Editing a Minibinder Against a Putative Bacterial Endonuclease Domain

The target is a putative restriction endonuclease domain-containing protein from bacteria. Its site spans the N-terminal stretch, a helix and nearby strands, mixing hydrophobic side chains with polar amides. The binder has 64 residues and meets this site with two helices. All structures and binding effects described here are model predictions, and none is an experimental measurement.

Target sequence: MITVEPITLNLKSVNLSDEQFYQLCHNNDDWRIEQNAEGELIIMPPIGAISGNRKSDLNGFVWLWNRQTKLGKVFSSSTIFTLPKRGKRSPDVAWIANERWEALPLEEQEKIARICPDFVIELRSRTDSLSQLQAKMQEYLDSGLRLGWLIDPISQQVAIYRQNQEVEIVSLPTTLSGESVLPGFTLELPIF

Starting binder: NEEEDRRERKYYARERIKLLKEILEDVAEDYEENGDGDEEAVEDFLKVLLQIYRTIRRILRKAQ

Structure prediction before any mutation:
């Protein structure tokens, strides 16, 4: 059993290019590497198998809905998005409406897209800080996210993030709705 | 068991130090391109180096 703490490096005074950041992530794909809005680099260990299975299932449900509706593109946790400030984030699940994705230059589609998803899911693992994930969700909102779910198996809750609204907390088990963002999508979540 | 845990800690320590070395190279490159001759840039660069050094020390200590 591995217990590896995340590393946070304060690189606020350093301007890593998009190419440098991409290469850093590509060369070290066993680590989950992100940058927050303030330019701090966050290096997280690989997730455990149970979190891997849960993230795969979540992605699959959104993917299946999107396969039927064809309204956008679904992205896995290996995808990095550059947000308006300095954020470079990898949501566990992301969805972007077709018109926004298709407007991106091909270069961005092939590497790191400069776009905030319309919808994200973040699944908290045992090694994840709740406050860091909450800050990540707020960064998505500040960047134009329309709907976000922070699923927390530790507290058995889901935090629902919407533009211009207080964060809504619901207890597991629950059924989540994609609302107007993912029309017709629902996700039943058990107690974890 | 204790020996298995120690091996894993040492493996991950080595991998994290490799990553920190690559970060250090990128930081140094940024300084060379953008900071040369600026006293504030030198201080910022040294702060980052110290942070990386302290992080490496912590990693090595925990891997024992």
């Amino acid at each position: 059993m591995i217990t590896v703490e995340p590393i946070t490096l304060n690189l606020k005074s350093v301007n890593l290019s998009d190419e440098q950041f991409y290469q850093l992530c590509h060369n070290n794909d066993d680590w989950r590497i992100e940058q927050n809005a303030e330019g701090e680099l966050i290096i997280m260990p690989p997730i455990g198998a149970i979190s891997g299975n849960r993230k795969s299932d979540l992605n699959g449900f959104v993917w299946l809905w999107n396969r039927q509706t064809k309204l956008g593109k679904v992205f896995s946790s290996s995808t990095i998005f550059t947000l308006p400030k300095r954020g470079k984030r990898s949501p566990d699940v992301a969805w972007i409406a077709n018109e926004r994705w298709e407007a991106l230059p091909l270069e961005e589609q092939e590497k790191i897209a400069r776009i905030c998803p319309d919808f994200v899911i973040e699944l908290r693992s045992r090694t994840d800080s709740l406050s860091q994930l909450q800050a990540k969700m707020q960064e998505y909102l500040d960047s134009g996210l329309r709907l976000g779910w922070l699923i927390d198996p530790i507290s058995q809750q889901v935090a629902i993030y919407r533009q211009n609204q207080e964060v809504e907390i619901v207890s597991l088990p629950t059924t989540l709705s994609g609302e107007s963002v993912l029309p017709g999508f629902t996700l039943e979540l058990p107690i974890f | 068991n204790e020996e298995e845990d120690r091996r894993e800690r040492k493996y991950y320590a080595r991998e994290r130090i490799k990553l920190l070395k690559e970060i250090l190279e990128d930081v140094a490159e940024d300084y060379e391109e953008n900071g040369d001759g600026d006293e504030e840039a030198v201080e910022d660069f040294l702060k980052v180096l110290l942070q990386i050094y302290r992080t490496i020390r912590r990693i090595l200590r925990k891997a024992q």

Every edit is to the binder, and each design is compared with the template, the best design so far.

1. What does E15Q/D30N do, given that these helix 1 acids touch target W31 and target V14 and N15, respectively? Computed binding goes up, and this becomes the template. Binder Q15 stays against W31, while binder N30 hydrogen-bonds to target Q20 and the backbone of target N15. An amide can donate hydrogen bonds where a carboxylate cannot, which may help, though either edit could be responsible.

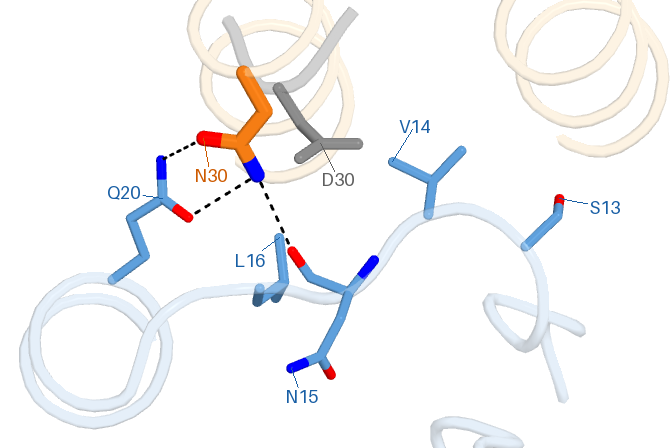
D30N beside target V14, N15 and Q20, with the old side chain gray, the new one orange and target residues blue. Each close-up shows one of several predicted models, with close polar atoms joined by dashes; the text counts only contacts that most of the models share.

2. In helix 1, I23 sits against target L9, L24 and L41, so how does I23F fare? It is a far poorer predicted binder and is dropped. The model finds no convincing placement for it, perhaps because the rigid ring is too large for the space among these leucines.

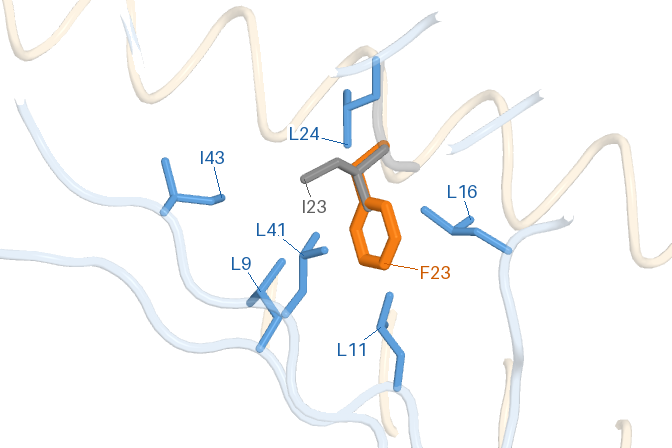
I23F, overlaid on the earlier design's pose, near target L9, L24 and L41.

3. What follows from D26Y, where the helix 1 aspartate touches target Q20 and hydrogen-bonds to it through the backbone? The design is predicted to bind better and becomes the template. The tyrosine lies against target L16, Q20 and L24, probably covering hydrophobic surface that a short, charged side chain cannot.

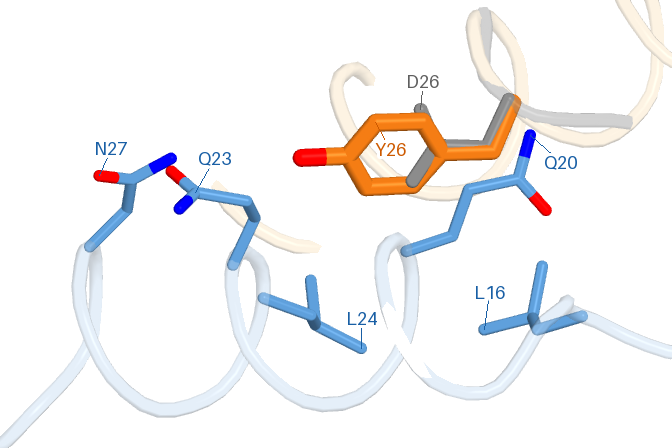
D26Y with target L16, Q20 and L24.

4. On helix 1, R9 touches target I2, and L19 meets target L24, N28, W31 and I43; what is the effect of R9Y/L19I? Predicted binding is improved, and both edits join the template. Binder Y9 spreads across target I2, T3 and V4, while binder I19 keeps the leucine's partners except L24. Broader coverage or a better-fitting branched shape could explain the gain.

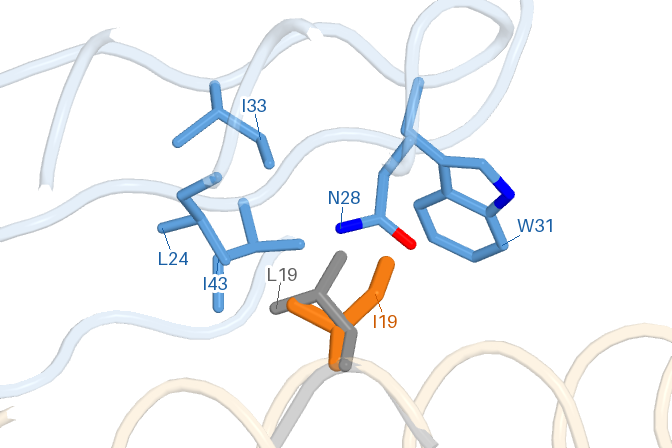
L19I with target N28, W31 and I43.

5. How does I23V compare, with a smaller side chain replacing the isoleucine against target L9, L24 and L41? Predicted binding is essentially unchanged, so the template stays. Valine loses L9 but keeps the other two. The position seems to tolerate a little empty space more readily than extra bulk.

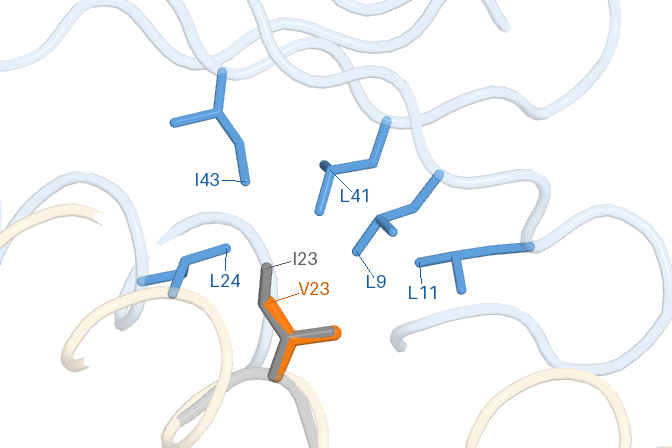
I23V among target L9, L24 and L41.

6. Binder E22 in helix 1 touches target L24 and hydrogen-bonds to target N27 and N28, while binder N30 bonds to target N15 and Q20; what does E22W/N30T bring? Computed binding goes down sharply, and the template is kept. The tryptophan touches L24, N27 and N28, and the threonine rests on target V14, but neither retains those hydrogen bonds. Losing either set, or both, is a plausible cause.

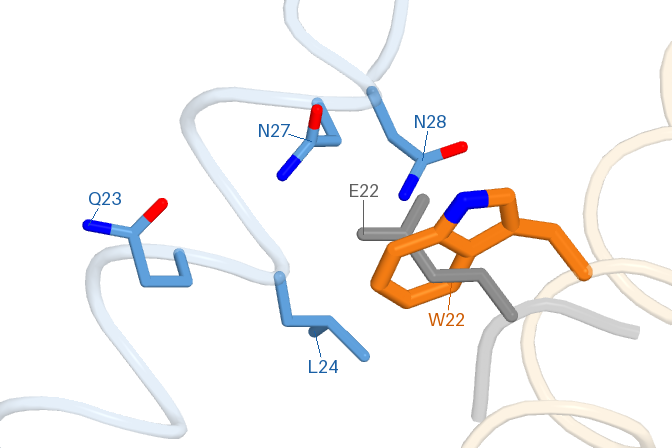
E22W facing target L24, N27 and N28.

7. What happens with R16E/V27T in helix 1, where the arginine touches target V4, I7 and W31 and bonds to the target E5 backbone, and the valine touches target V14? The design is predicted to bind about as well and is not adopted. The glutamate keeps only I7 and W31, and the threonine keeps V14. The arginine's charge and hydrogen bond appear dispensable in this combination.

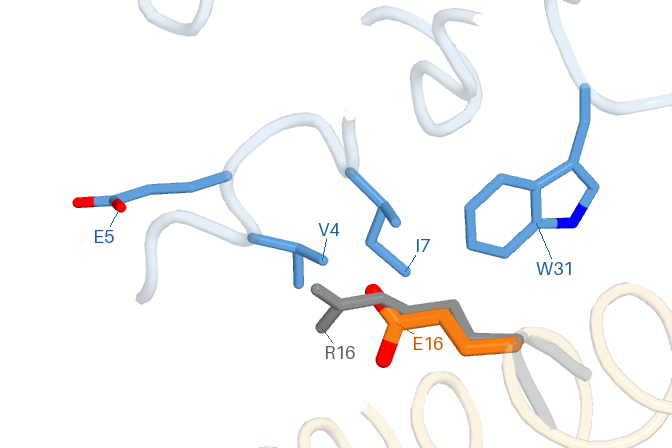
R16E near target V4, E5, I7 and W31.

8. Where does Y12L lead, given that this helix 1 tyrosine rests on target V4, W31 and P46? Computed binding holds about level, leaving the template in place. Leucine gives up P46 but still meets V4 and W31, suggesting that hydrophobic contact here need not come from a ring.

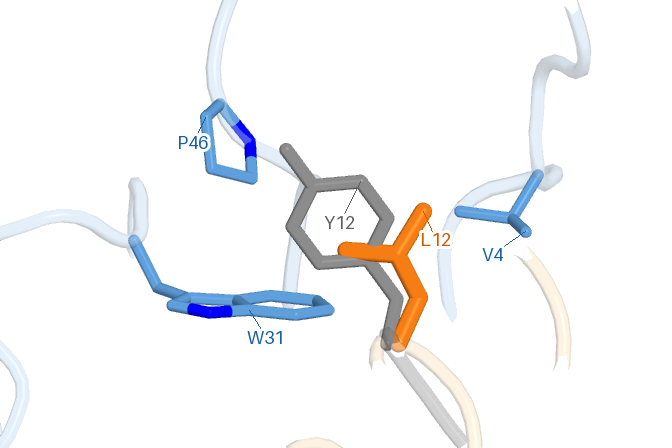
Y12L with target V4, W31 and P46.

9. E22D/I59K changes the glutamate bonded to target N27 and N28 and a helix 2 isoleucine that grazes target I7; what results? Predicted binding is greatly reduced, and neither edit is kept. The aspartate bonds to N28 but loses target L24 and N27, and the lysine only brushes target T3 and E5. Aspartate may be too short despite its matching charge, although the lysine could also contribute.

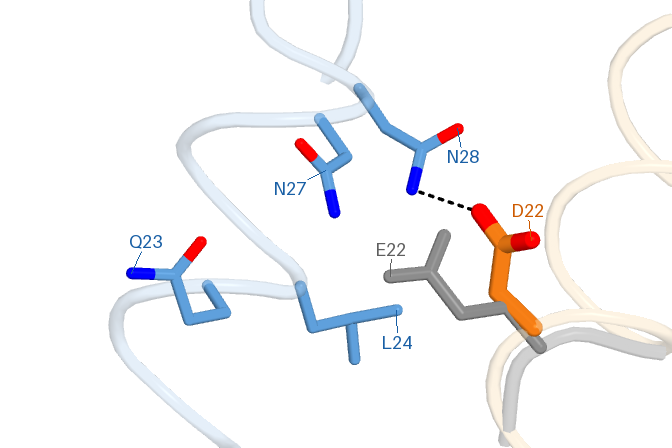
E22D near target L24, N27 and N28.

10. With binder Y9 lying across target I2, T3 and V4, and binder I59 just reaching target I7, how does Y9Q/I59H do? It is a poorer predicted binder and is set aside. The glutamine keeps only I2, the histidine meets target E5, and binder R16 loses its bond to the E5 backbone. This pair alone cannot show which edit is costly.

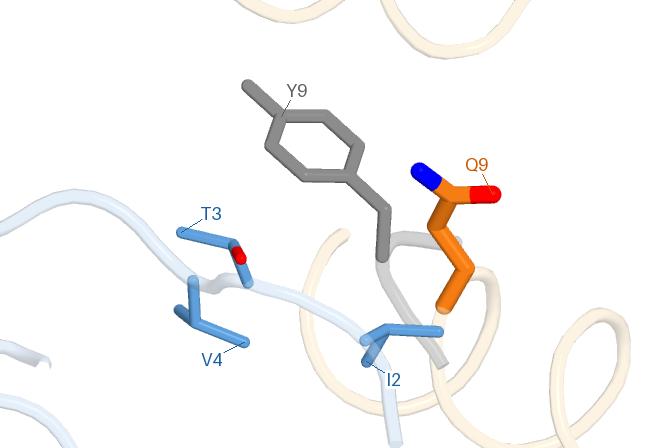
Y9Q beside target I2, T3 and V4.

11. What about Y9R/Y53E, which replaces the tyrosine on target I2, T3 and V4 and a helix 2 tyrosine with no consistent target contact? Predicted binding hardly moves, and the template stands. The arginine touches only I2, and the glutamate likewise has no lasting partner. Neither ring appears essential.

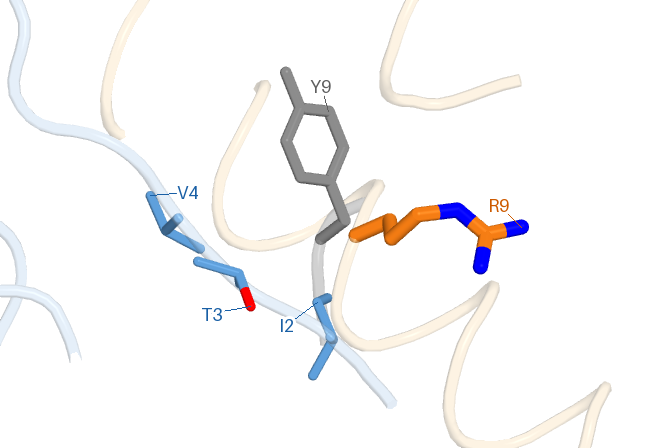
Y9R beside target I2, T3 and V4.

12. How does Y9Q/L20I compare, changing that same Y9 and a helix 1 leucine seated on target I7 and L9? Computed binding is much the same, so the template remains. The glutamine again keeps only target I2, and the isoleucine contacts I7 and L9 only lightly. Since Y9Q is tolerated here, I59H is the likelier source of the loss in design 10.

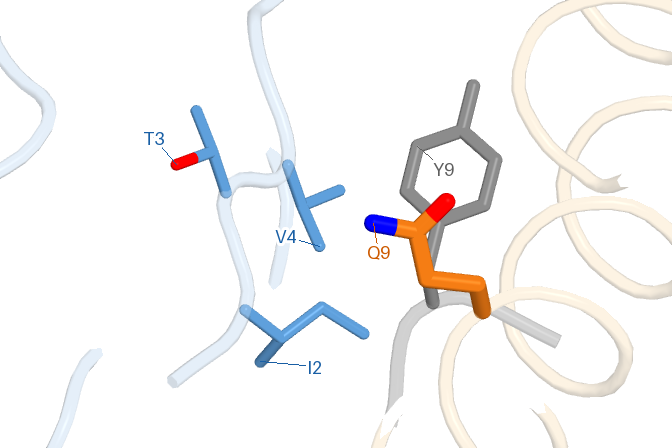
Y9Q near target I2, T3 and V4.

13. In helix 2, T55 touches target I7, so what does T55F do? It is an equally good predicted binder, or nearly so, and is not carried forward. The ring extends along target I7, T8 and L9, but binder Y9 loses target T3 and V4. The contacts do not settle why the added coverage brings no gain.

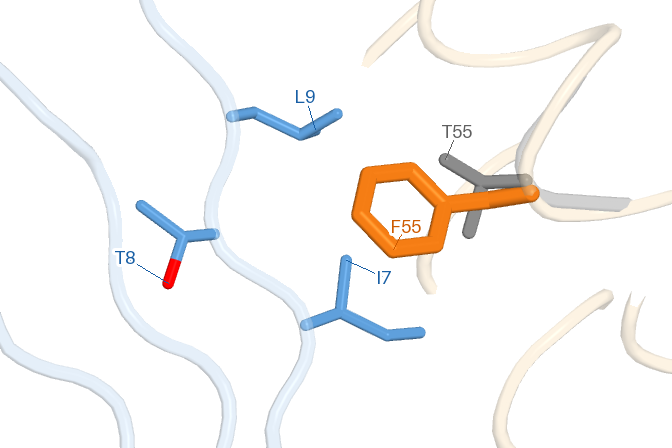
T55F along target I7, T8 and L9.

14. What comes of L20K/K62D, when the leucine lies on target I7 and L9 and the helix 2 lysine makes no regular target contact? The design is predicted to bind far worse and is discarded. No reliable bound arrangement emerges. A charge against hydrophobic side chains is the likely problem, though K62D is not tested separately.

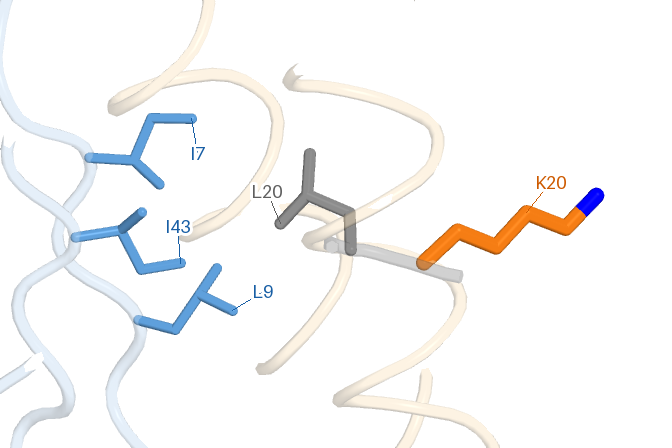
L20K, overlaid on the earlier design's pose, near target I7, L9 and I43.

15. E22R/V48S replaces the glutamate bonded to target N27 and N28 and a helix 2 valine on target L11 and V14; how does it fare? Computed binding goes down steeply, and the template is retained. The arginine bonds to N28 but loses target L24 and N27, while the serine merely skims target N10, L11 and V14. Both a polar anchor and a hydrophobic contact are disturbed, and either may matter.

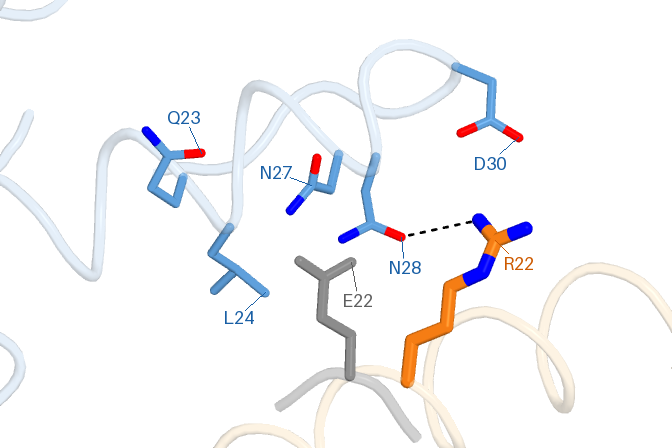
E22R near target L24, N27 and N28.

16. What does Y9R do alone, restoring the starting residue in place of the tyrosine on target I2, T3 and V4? Predicted binding is effectively unchanged, and the template stays. The arginine touches only I2. The ring's wider coverage thus seems to add little, pointing to L19I as the main source of the gain in design 4.

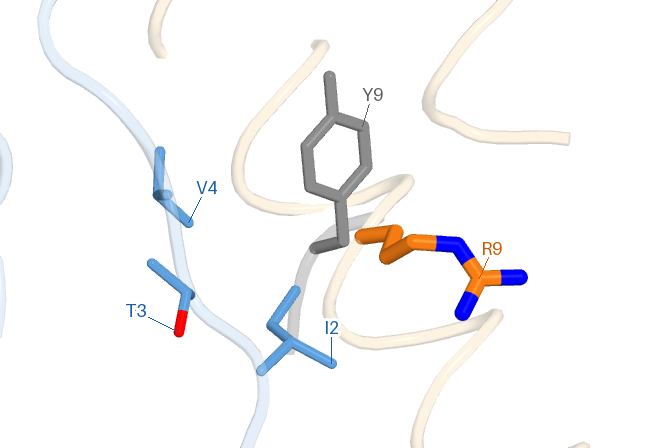
Y9R next to target I2, T3 and V4.

The best overall is design 4, which carries R9Y/E15Q/L19I/D26Y/D30N. It is a far better predicted binder than the start, and its interface is modelled with confidence.

Final binder: NEEEDRREYKYYARQRIKILKEILEYVAENYEENGDGDEEAVEDFLKVLLQIYRTIRRILRKAQ

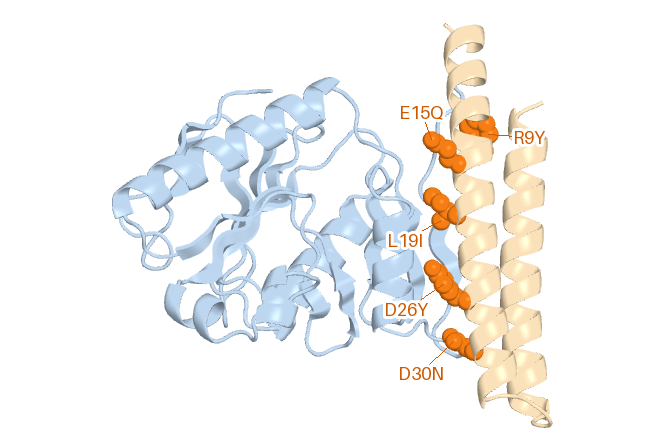
The final complex, with the target pale blue, the binder pale orange and side chains that differ from the start as orange spheres.

The predictions favor an aliphatic center on helix 1: isoleucine at binder position 19 against target W31 and I43, leucine or isoleucine at 20 on target I7 and L9, and isoleucine or valine at 23 among the target's leucines. Tyrosine at 26, covering target L16 and L24, is the one gain shown by a single edit. Paired edits also support keeping binder E22 bonded to target N27 and N28, binder N30 bonded to target N15 and Q20, binder Q15 on target W31, and binder V48 on target L11 and V14.

Binder positions 9, 12, 16, 27, 53 and 55 tolerate the substitutions tried. The predictions argue against phenylalanine at 23 and, less directly, against a charge at 20, replacing E22, or lysine or histidine at 59.